Designing a minibinder for a ribonuclease P protein

The target is the protein component of ribonuclease P from the Patescibacteria group, or possibly one domain of it: MLPRVNRLNKQKDFEAVFSRGKLKQDSFLLVRGLPNTYEFSRFGFIVSTRVSKKAVARNRLRRQMSEIIRINLKRIKKGFDIVLAARAKLVGVSYKEMEDVLLGLLKNMNIYV

The starting design is a helical minibinder of 92 residues: MKSLEEFREELKKLLEYYKNKFDIDEASPFFGKLMQLIRRAEKQVDKKKRKELKKIRKETKDFLYDIFEASEEEIKEEKKKIAKKIFKVLDQ

In silico complex, binder last:
Amino acid sequence: MLPRVNRLNKQKDFEAVFSRGKLKQDSFLLVRGLPNTYEFSRFGFIVSTRVSKKAVARNRLRRQMSEIIRINLKRIKKGFDIVLAARAKLVGVSYKEMEDVLLGLLKNMNIYV
Amino acid sequence: MKSLEEFREELKKLLEYYKNKFDIDEASPFFGKLMQLIRRAEKQVDKKKRKELKKIRKETKDFLYDIFEASEEEIKEEKKKIAKKIFKVLDQ
């Protein structure tokens, strides 16, 4: 589980990231990042019903993305609010493929080293 | 008093700035800013209008979370629909 301090869970904070966050995306994922004022980064995960109509599949995907972030947390820059949104193509990719795509996007945002 | 007029003007400015911006990269900031504006308006209105604005903000959120799979036409129509609903509430 991602530590509580690293969870972006208030709707107001999601609104800010969507409103002012810098966007990077590919065919698998969309990532928006917004500097915050904390000594830690916070992560929110969105998997819409248009990605999968099966709640079990959406929850699994959210957990997989969250686990990738948790394992790599030390290599992610602190002080950012980050929203990760799955696109339909992410359904069915292997965990390793998902990890590569996700971390690659964070690297392109200059928040993963 | 003046706060509702200010929110009308902010909404008009937001709509004008984003009037021809329908791709995901530009449209998602619009809906994010719109939700922030609605949230501020909720604090300035009576209980009845606040309830209606909260419903509209929830509808906006639901669309924003699905926006990555929305067509440009769907985005265009949703902007119009939500704006009409907000102005109707403010004009009551």
């Amino acid at each position: 589980m991602l530590p509580r301090v690293n969870r972006l869970n208030k709707q107001k904070d999601f609104e800010a990231v969507f409103s002012r966050g810098k966007l990077k995306q590919d065919s698998f994922l969309l990532v928006r990042g917004l500097p915050n004022t904390y000594e830690f980064s916070r992560f929110g995960f969105i998997v819409s019903t248009r990605v999968s109509k099966k709640a079990v599949a959406r929850n699994r995907l959210r957990r997989q993305m969250s686990e990738i972030i948790r394992i790599n947390l030390k290599r992610i820059k602190k002080g950012f609010d980050i929203v990760l949104a799955a696109r339909a193509k992410l359904v069915g990719v292997s965990y390793k493929e998902m990890e590569d795509v996700l971390l690659g996007l964070l690297k392109n945002m200059n928040i993963y080293v | 008093m003046k706060s509702l007029e200010e929110f009308r003007e902010e909404l008009k400015k937001l709509l004008e700035y984003y009037k021809n911006k329908f791709d995901i990269d530009e449209a998602s900031p619009f809906f994010g800013k719109l939700m922030q504006l609605i949230r501020r308006a909720e604090k300035q209105v009576d209980k009845k209008k606040r309830k209606e604005l909260k419903k509209i903000r929830k509808e906006t959120k639901d669309f924003l979370y699905d926006i990555f799979e929305a067509s440009e036409e769907e985005i265009k129509e949703e902007k119009k629909k939500i704006a009409k609903k907000i102005f109707k509430v403010l004009d009551q």

The site includes a helical stretch of the target from Gln11 to Arg20, the strand residues Leu23, Gln25, Leu30, Arg32 and Ile46, the loop from Ser48 to Arg50, and Arg87 and Ala88. All structures and binding effects here are predicted by computation, and none is measured. Each mutant is made from the best design so far and compared with it. Substitutions are always in the binder, and the partners named for them belong to the target.

The first mutant changes proline 29 to lysine and glycine 32 to aspartate, both in the binder's second helix. The starting design cannot be placed reliably on the target, so their contacts are unknown. Is predicted binding better, or not?

Result: Not; it is predicted to be worse. The mutant's placement is also uncertain, so contacts offer no explanation.

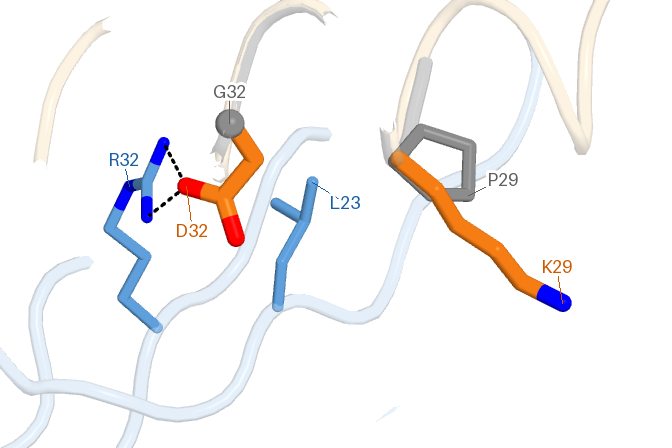
Proline 29 to lysine and glycine 32 to aspartate near target Leu23 and Arg32, with the old binder laid onto the new pose (old side chains gray, new ones orange, target residues blue). Each close-up shows one of several predicted models, with close polar atoms joined by dashes; a bond that most other predictions lack is treated as absent in the text.

Next, lysine 33 to alanine and arginine 39 to histidine in the second helix accompany lysine 61 to glutamine in the third. None has known contacts. Should this mutant bind less or more avidly?

Result: Less avidly, by prediction. Three positive charges go, but without a dependable structure the cause stays open.

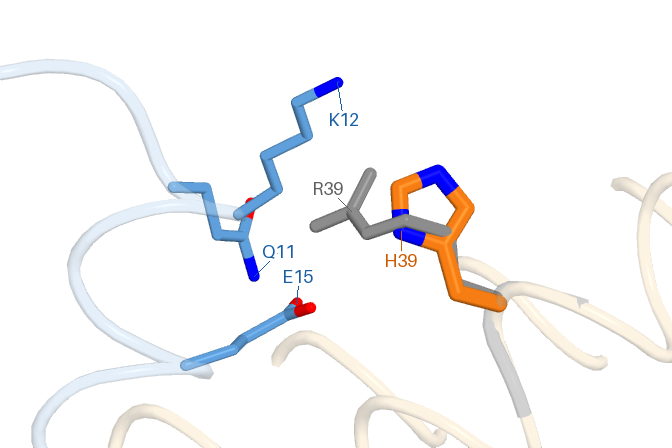
Arginine 39 to histidine, with target Gln11, Lys12 and Glu15.

Now take proline 29 to serine alone, again with no established contacts. How would you characterise the binding outcome?

Result: Greatly improved predicted binding, and Ser29 is carried forward. The binder now settles into a credible position, with Ser29 hydrogen bonding to the backbone of target Ser19. Serine probably helps by supplying a short hydrogen-bonding side chain, and removing proline may also ease the helix.

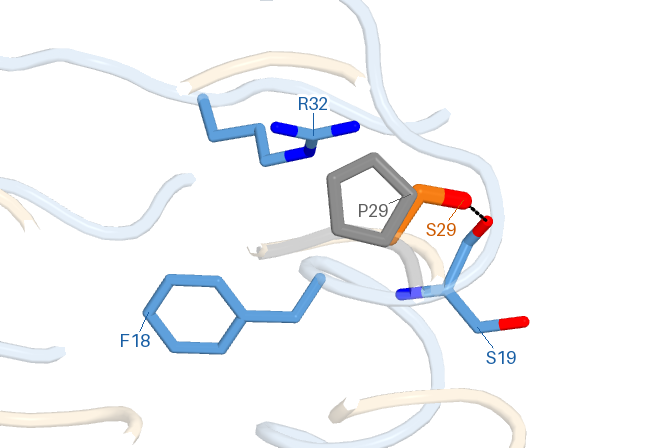
Proline 29 to serine, with target Phe18, Ser19 and Arg32.

Tyr65, in the third helix, rests against target Phe18 and Ile46. What is the binding consequence of changing tyrosine 65 to arginine?

Result: Predicted binding is essentially unaltered, and the substitution is not kept. Arg65 retains Ile46 but loses Phe18 and approaches the like charge of target Arg62. The binder's Met35 and Arg39 also lose target Gln11. Arginine's long hydrocarbon stem may partly replace the ring.

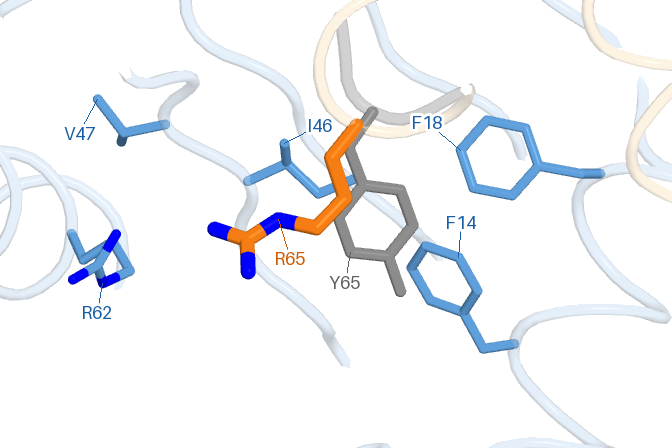
Tyrosine 65 to arginine, with target Phe18, Ile46 and Arg62.

Consider aspartate 25 to asparagine, lysine 33 to arginine and glutamate 69 to tyrosine. Asp25 forms a salt bridge with target Arg32, Lys33 hydrogen bonds to the Ser19 backbone, and Glu69 touches Arg50 and pairs with Arg87. Should this mutant bind worse?

Result: Yes, it should bind far worse. Asn25 still hydrogen bonds to Arg32 and Tyr69 finds the Ala88 backbone, but both salt bridges go, as does the hydrogen bond from position 33. The binder's Asp66 and Glu74 also lose Arg50. Removing two acids from beside the target's arginines is a likely cause.

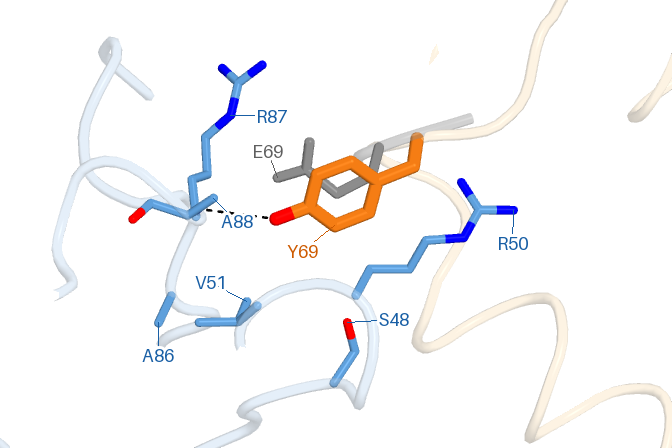
Glutamate 69 to tyrosine, with target Arg50, Arg87 and Ala88.

Another mutant combines aspartate 25 to glutamate, arginine 39 to isoleucine and aspartate 66 to asparagine. The old residues form salt bridges with target Arg32, Glu15 and Arg50 respectively. Is binding better, or not?

Result: Not; the prediction is far worse, and the binder loses its defined position. Two charge pairs become impossible and the third acid is lengthened, though their separate effects are unknown.

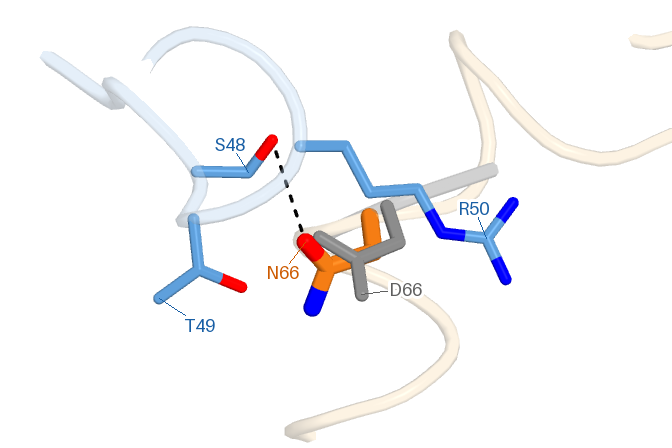
Aspartate 66 to asparagine, with target Ser48, Thr49 and Arg50.

The binder's Ser29 and Lys33 both hydrogen bond to the backbone of target Ser19. With serine 29 to methionine and lysine 33 to leucine, is binding less or more avid?

Result: Much less avid, as modelled. Both new side chains touch Ser19, but neither can donate a hydrogen bond. This stretch of backbone appears to need polar partners.

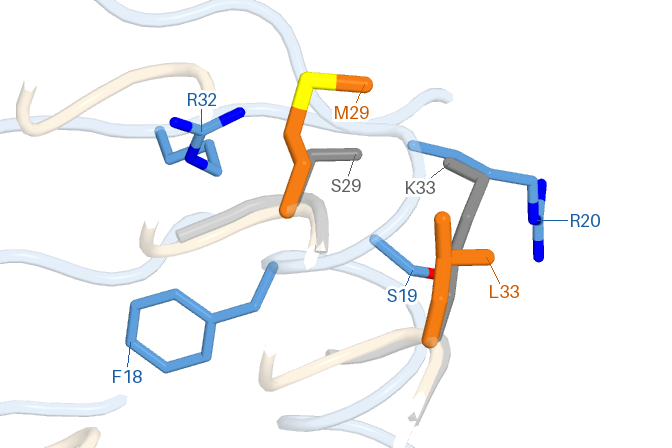
Serine 29 to methionine and lysine 33 to leucine, with target Phe18, Ser19 and Arg20.

The binder's Asp25 pairs with target Arg32, and Glu74, in the fourth helix, with Arg50. How would you characterise binding after aspartate 25 to asparagine and glutamate 74 to tyrosine?

Result: Impaired predicted binding. Asn25 touches Leu23 and hydrogen bonds to Arg32, while Tyr74 lies against Arg50, whose salt bridge with the binder's Asp66 also breaks. Neutral contacts seem a poor exchange for charge pairs here.

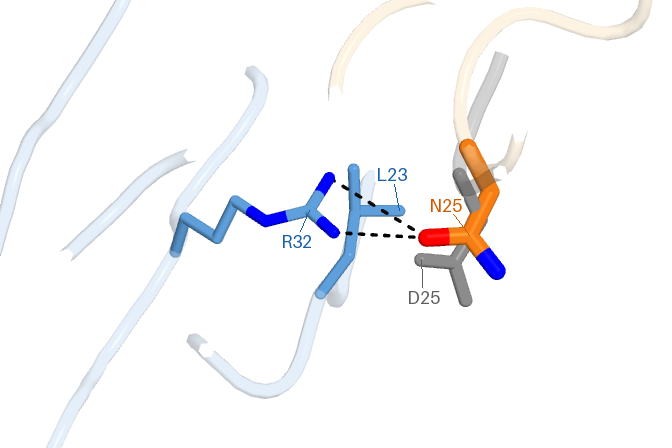
Aspartate 25 to asparagine, with target Leu23 and Arg32.

Ser29 bonds to the target's Ser19 backbone, and Arg57, in the third helix, hydrogen bonds to Gln11. What follows from serine 29 to glutamine with arginine 57 to aspartate?

Result: Sharply reduced predicted binding. Gln29 only grazes the target, and the binder's Lys33 loses its own bond to Ser19. Asp57 keeps a bond to Gln11 but sits near the like charge of Glu15. Excess length at 29 and repulsion at 57 may both contribute.

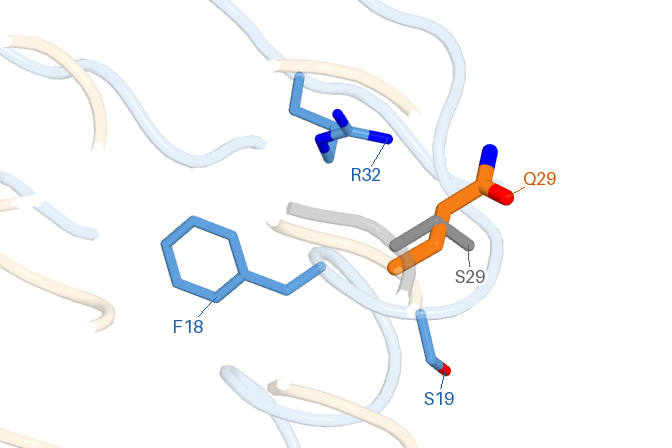
Serine 29 to glutamine, with target Phe18, Ser19 and Arg32.

The binder's Gly32 just brushes target Glu15, Phe18 and Ser19. Phe68 nestles against Leu30 and Ala85, with a backbone hydrogen bond to Arg87. Should glycine 32 to asparagine with phenylalanine 68 to glutamine bind worse?

Result: Yes, far worse by prediction, with no trustworthy placement. Asparagine may crowd the target's helix, and glutamine may suit the nonpolar patch poorly.

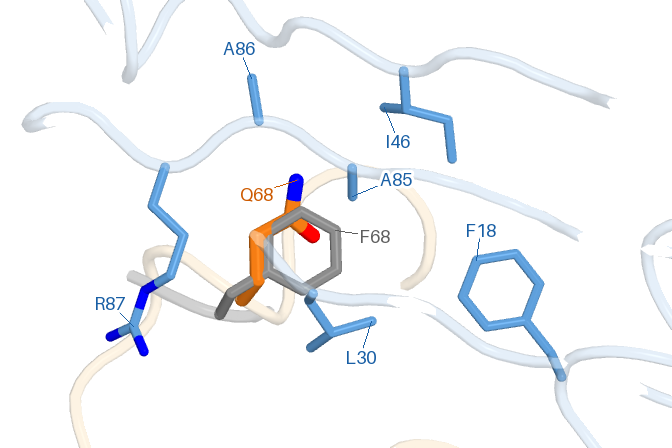
Phenylalanine 68 to glutamine, with target Leu30, Ala85 and Arg87.

The binder's Tyr65 covers target Phe18 and Ile46, while Ala70, in a loop, scarcely reaches Arg50. Is binding better after tyrosine 65 to serine and alanine 70 to glutamate, or not?

Result: Not; it is computed to be far worse. Ser65 only skims Ile46 and Ser48. Glu70 gains a salt bridge with Arg50, but the binder's Asp66 loses one. Since arginine is tolerated at 65, serine may simply be too short to cover this hydrophobic surface.

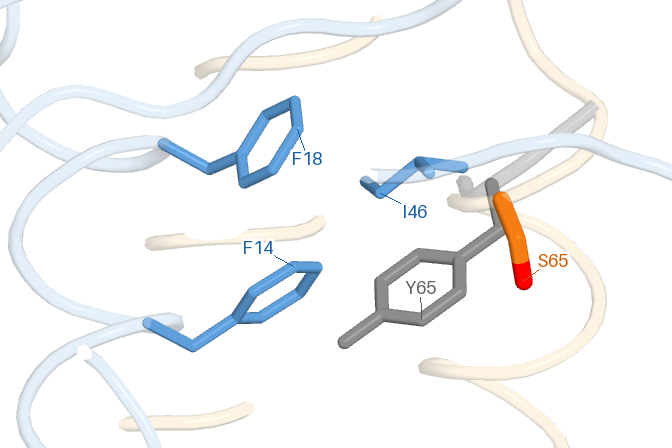
Tyrosine 65 to serine, with target Phe14, Phe18 and Ile46.

Take phenylalanine 68 to arginine alone, replacing the ring that meets target Leu30 and Ala85. Does this mutant bind less or more avidly?

Result: It is expected to bind much less avidly. Arg68 touches Leu30 and Arg87 and hydrogen bonds to Ser48 and the Ala86 backbone, while the binder's Glu74 loses Arg50. The new bonds apparently cannot pay for placing a positive charge on a nonpolar patch flanked by arginines.

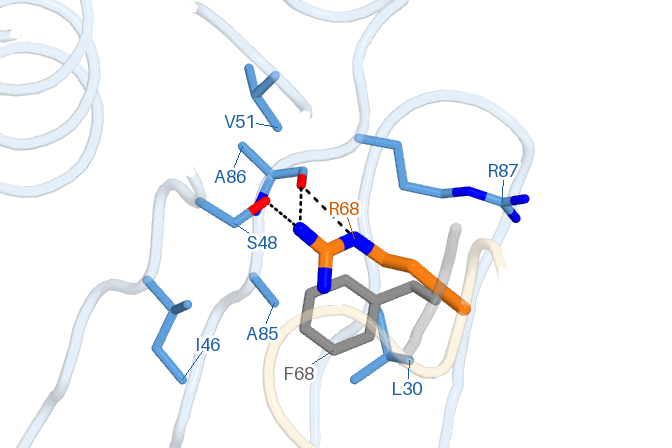
Phenylalanine 68 to arginine, with target Leu30, Ser48, Ala86 and Arg87.

In the second helix, Ser28 hydrogen bonds to target Arg32 and Gln36 to Ser19. How would you characterise binding after serine 28 to methionine and glutamine 36 to glutamate?

Result: Improved predicted binding, and both substitutions are carried forward. Met28 lies against Phe18, Leu23 and Arg32. Glu36 keeps the Ser19 bond, touches Glu15 and adds a salt bridge with Arg20. Either the hydrophobic contact or the charge pair could explain the gain, which comes although the binder's Asp66 loses its bridge to Arg50.

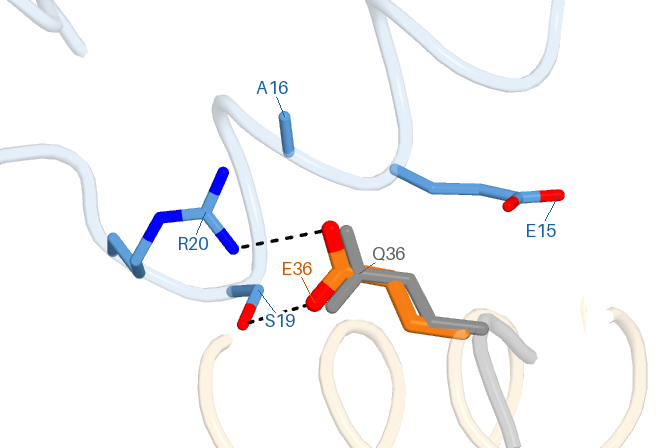
Glutamine 36 to glutamate, with target Glu15, Ser19 and Arg20.

Now combine isoleucine 24 to phenylalanine, arginine 39 to leucine and lysine 61 to glutamate. Ile24 lightly touches target Leu23, Gln25 and Leu30, Arg39 meets Gln11 and Lys12 and pairs with Glu15, and Lys61 rests on Gln11. What is the binding consequence?

Result: Greatly reduced predicted binding, with the binder's position unresolved. Losing positive charge near Glu15 could be responsible, as could extra bulk at 24.

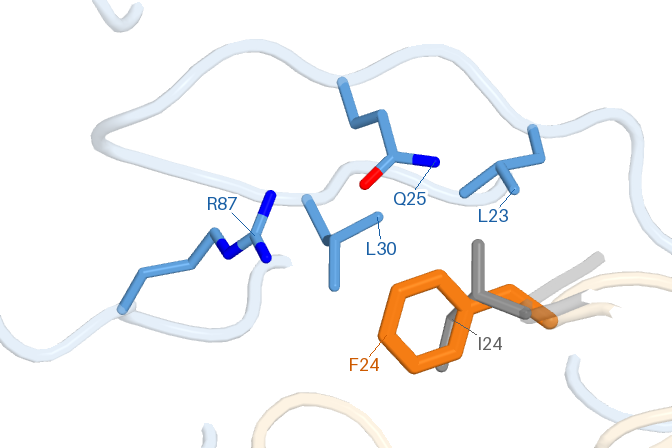
Isoleucine 24 to phenylalanine, with target Leu23, Gln25 and Leu30.

The binder's Asp25 touches target Leu23 and pairs with Arg32, while Ala70 grazes Arg50. Should aspartate 25 to glycine with alanine 70 to leucine bind worse?

Result: Yes, it should bind worse. Gly25 offers Arg32 only a backbone hydrogen bond, and Leu70 gains nothing. Hydrogen bonds to Gln11 and Arg50 also vanish elsewhere. The missing salt bridge is a plausible cause.

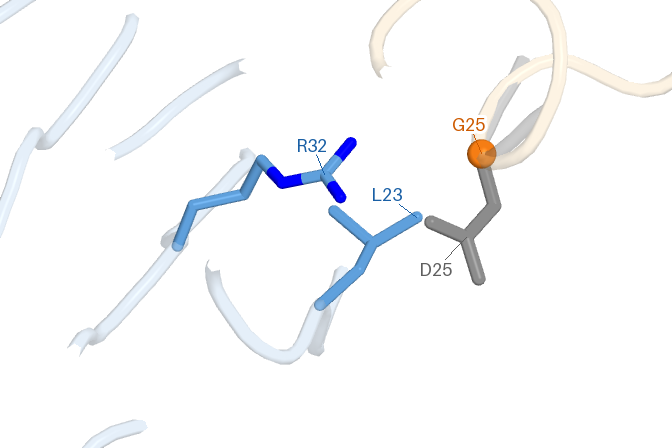
Aspartate 25 to glycine, with target Leu23 and Arg32.

The next mutant has glutamate 6 to aspartate, lysine 61 to arginine and phenylalanine 68 to proline. Glu6, in the first helix, has no lasting target contact, Lys61 touches Gln11, and Phe68 meets Leu30 and Ala85. Is binding better, or not?

Result: Better, yes, by prediction, and all three are kept. Asp6 stays off the interface and Arg61 retains Gln11. Pro68 touches Leu30 and makes a backbone hydrogen bond to Arg87. The binder's Asp66 and Glu69 regain salt bridges with Arg50 and Arg87, and Met28 shifts from Arg32 to Leu30, though hydrogen bonds to Gln11 are lost. A compact nonpolar residue at 68 may seat the neighbouring acids better, but its effect is not isolated.

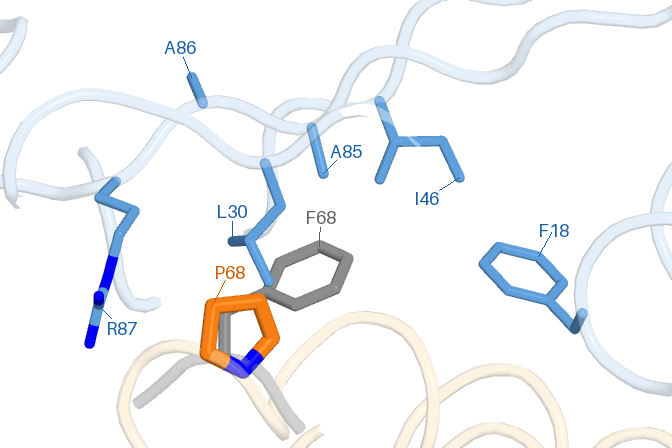
Phenylalanine 68 to proline, with target Leu30, Ala85 and Arg87.

Neither Leu4, in the first helix, nor Ser71, in a loop, consistently touches the target. With leucine 4 to proline and serine 71 to threonine, is binding less or more avid?

Result: About equally avid in the model, and neither is kept. Both positions remain outside the interface, which probably explains the indifference.

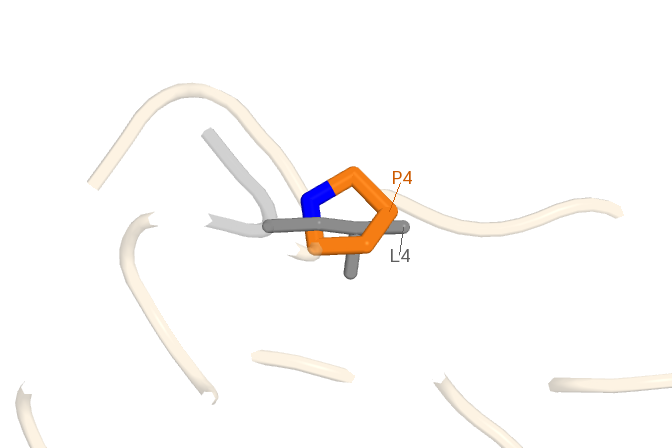
Leucine 4 to proline, with no target residue close enough to draw.

Ser3, near the binder's amino terminus, makes no regular target contact. How would you characterise binding after serine 3 to threonine?

Result: Essentially unchanged predicted binding, and Ser3 stays. Threonine does not engage the target either.

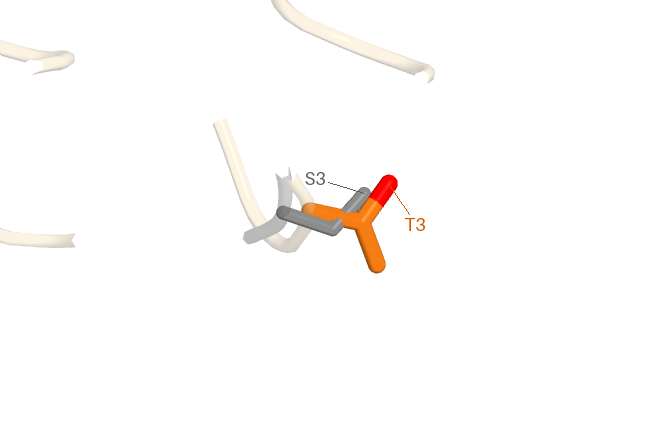
Serine 3 to threonine, with no target residue near enough to show.

Consider isoleucine 24 to phenylalanine, glutamate 36 to aspartate and proline 68 to arginine. Ile24 brushes target Leu23, Gln25, Leu30 and Arg87, Glu36 bonds to Ser19 and Arg20, and Pro68 meets Leu30 and Arg87. What is the binding consequence?

Result: Greatly reduced predicted binding, with no reliable placement. Arginine at 68 is already unfavourable on its own, and the shorter acid at 36 or the ring at 24 may add to the loss.

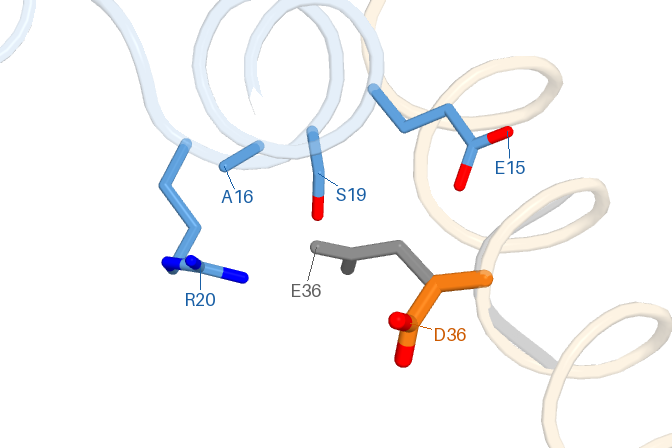
Glutamate 36 to aspartate near target Glu15, Ser19 and Arg20, with the mutant laid onto the earlier design's pose.

The best design overall carries Asp6, Met28, Ser29, Glu36, Arg61 and Pro68. It has a confidently modelled interface and is predicted to bind far better than the start: MKSLEDFREELKKLLEYYKNKFDIDEAMSFFGKLMELIRRAEKQVDKKKRKELKKIRKETRDFLYDIPEASEEEIKEEKKKIAKKIFKVLDQ

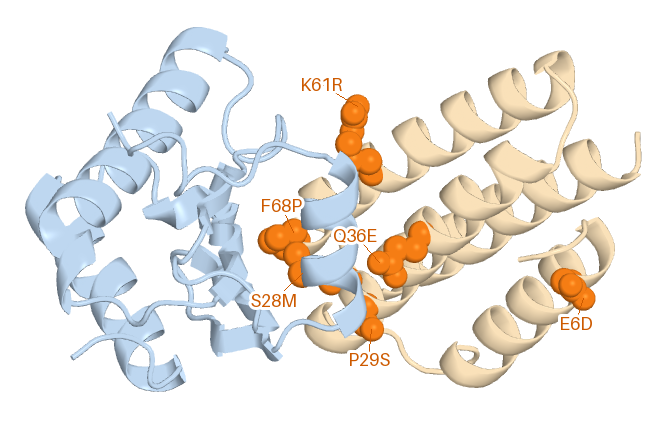
The final complex, with the target pale blue, the binder pale orange and side chains that differ from the start as orange spheres.

The predictions favor a binder whose second and third helices cover the target's hydrophobic patch and match the charges around it. The clearest gain comes from a small hydrogen-bonding residue, serine, at binder position 29, which joins Lys33 in holding the backbone of target Ser19. The binder's Met28, Leu64, Tyr65 and Pro68 cover target Phe18, Leu30 and Ile46. Position 65 appears to need a long or bulky side chain, and 68 a nonpolar one.

Around this core, the predictions favor acids facing the target's arginines: Asp25 for Arg32, Glu36 for Arg20, Asp66 and Glu74 for Arg50, and Glu69 for Arg87. The binder's Arg39 and Arg57 complement target Glu15, and Arg61 rests on Gln11.

Arginine at 68 is the clearest thing to avoid. On the weaker evidence of combined substitutions, the predictions also disfavor long side chains at 29, added bulk at 24 or 32, serine at 65, neutralising the interface acids, and removing positive charge near target Glu15.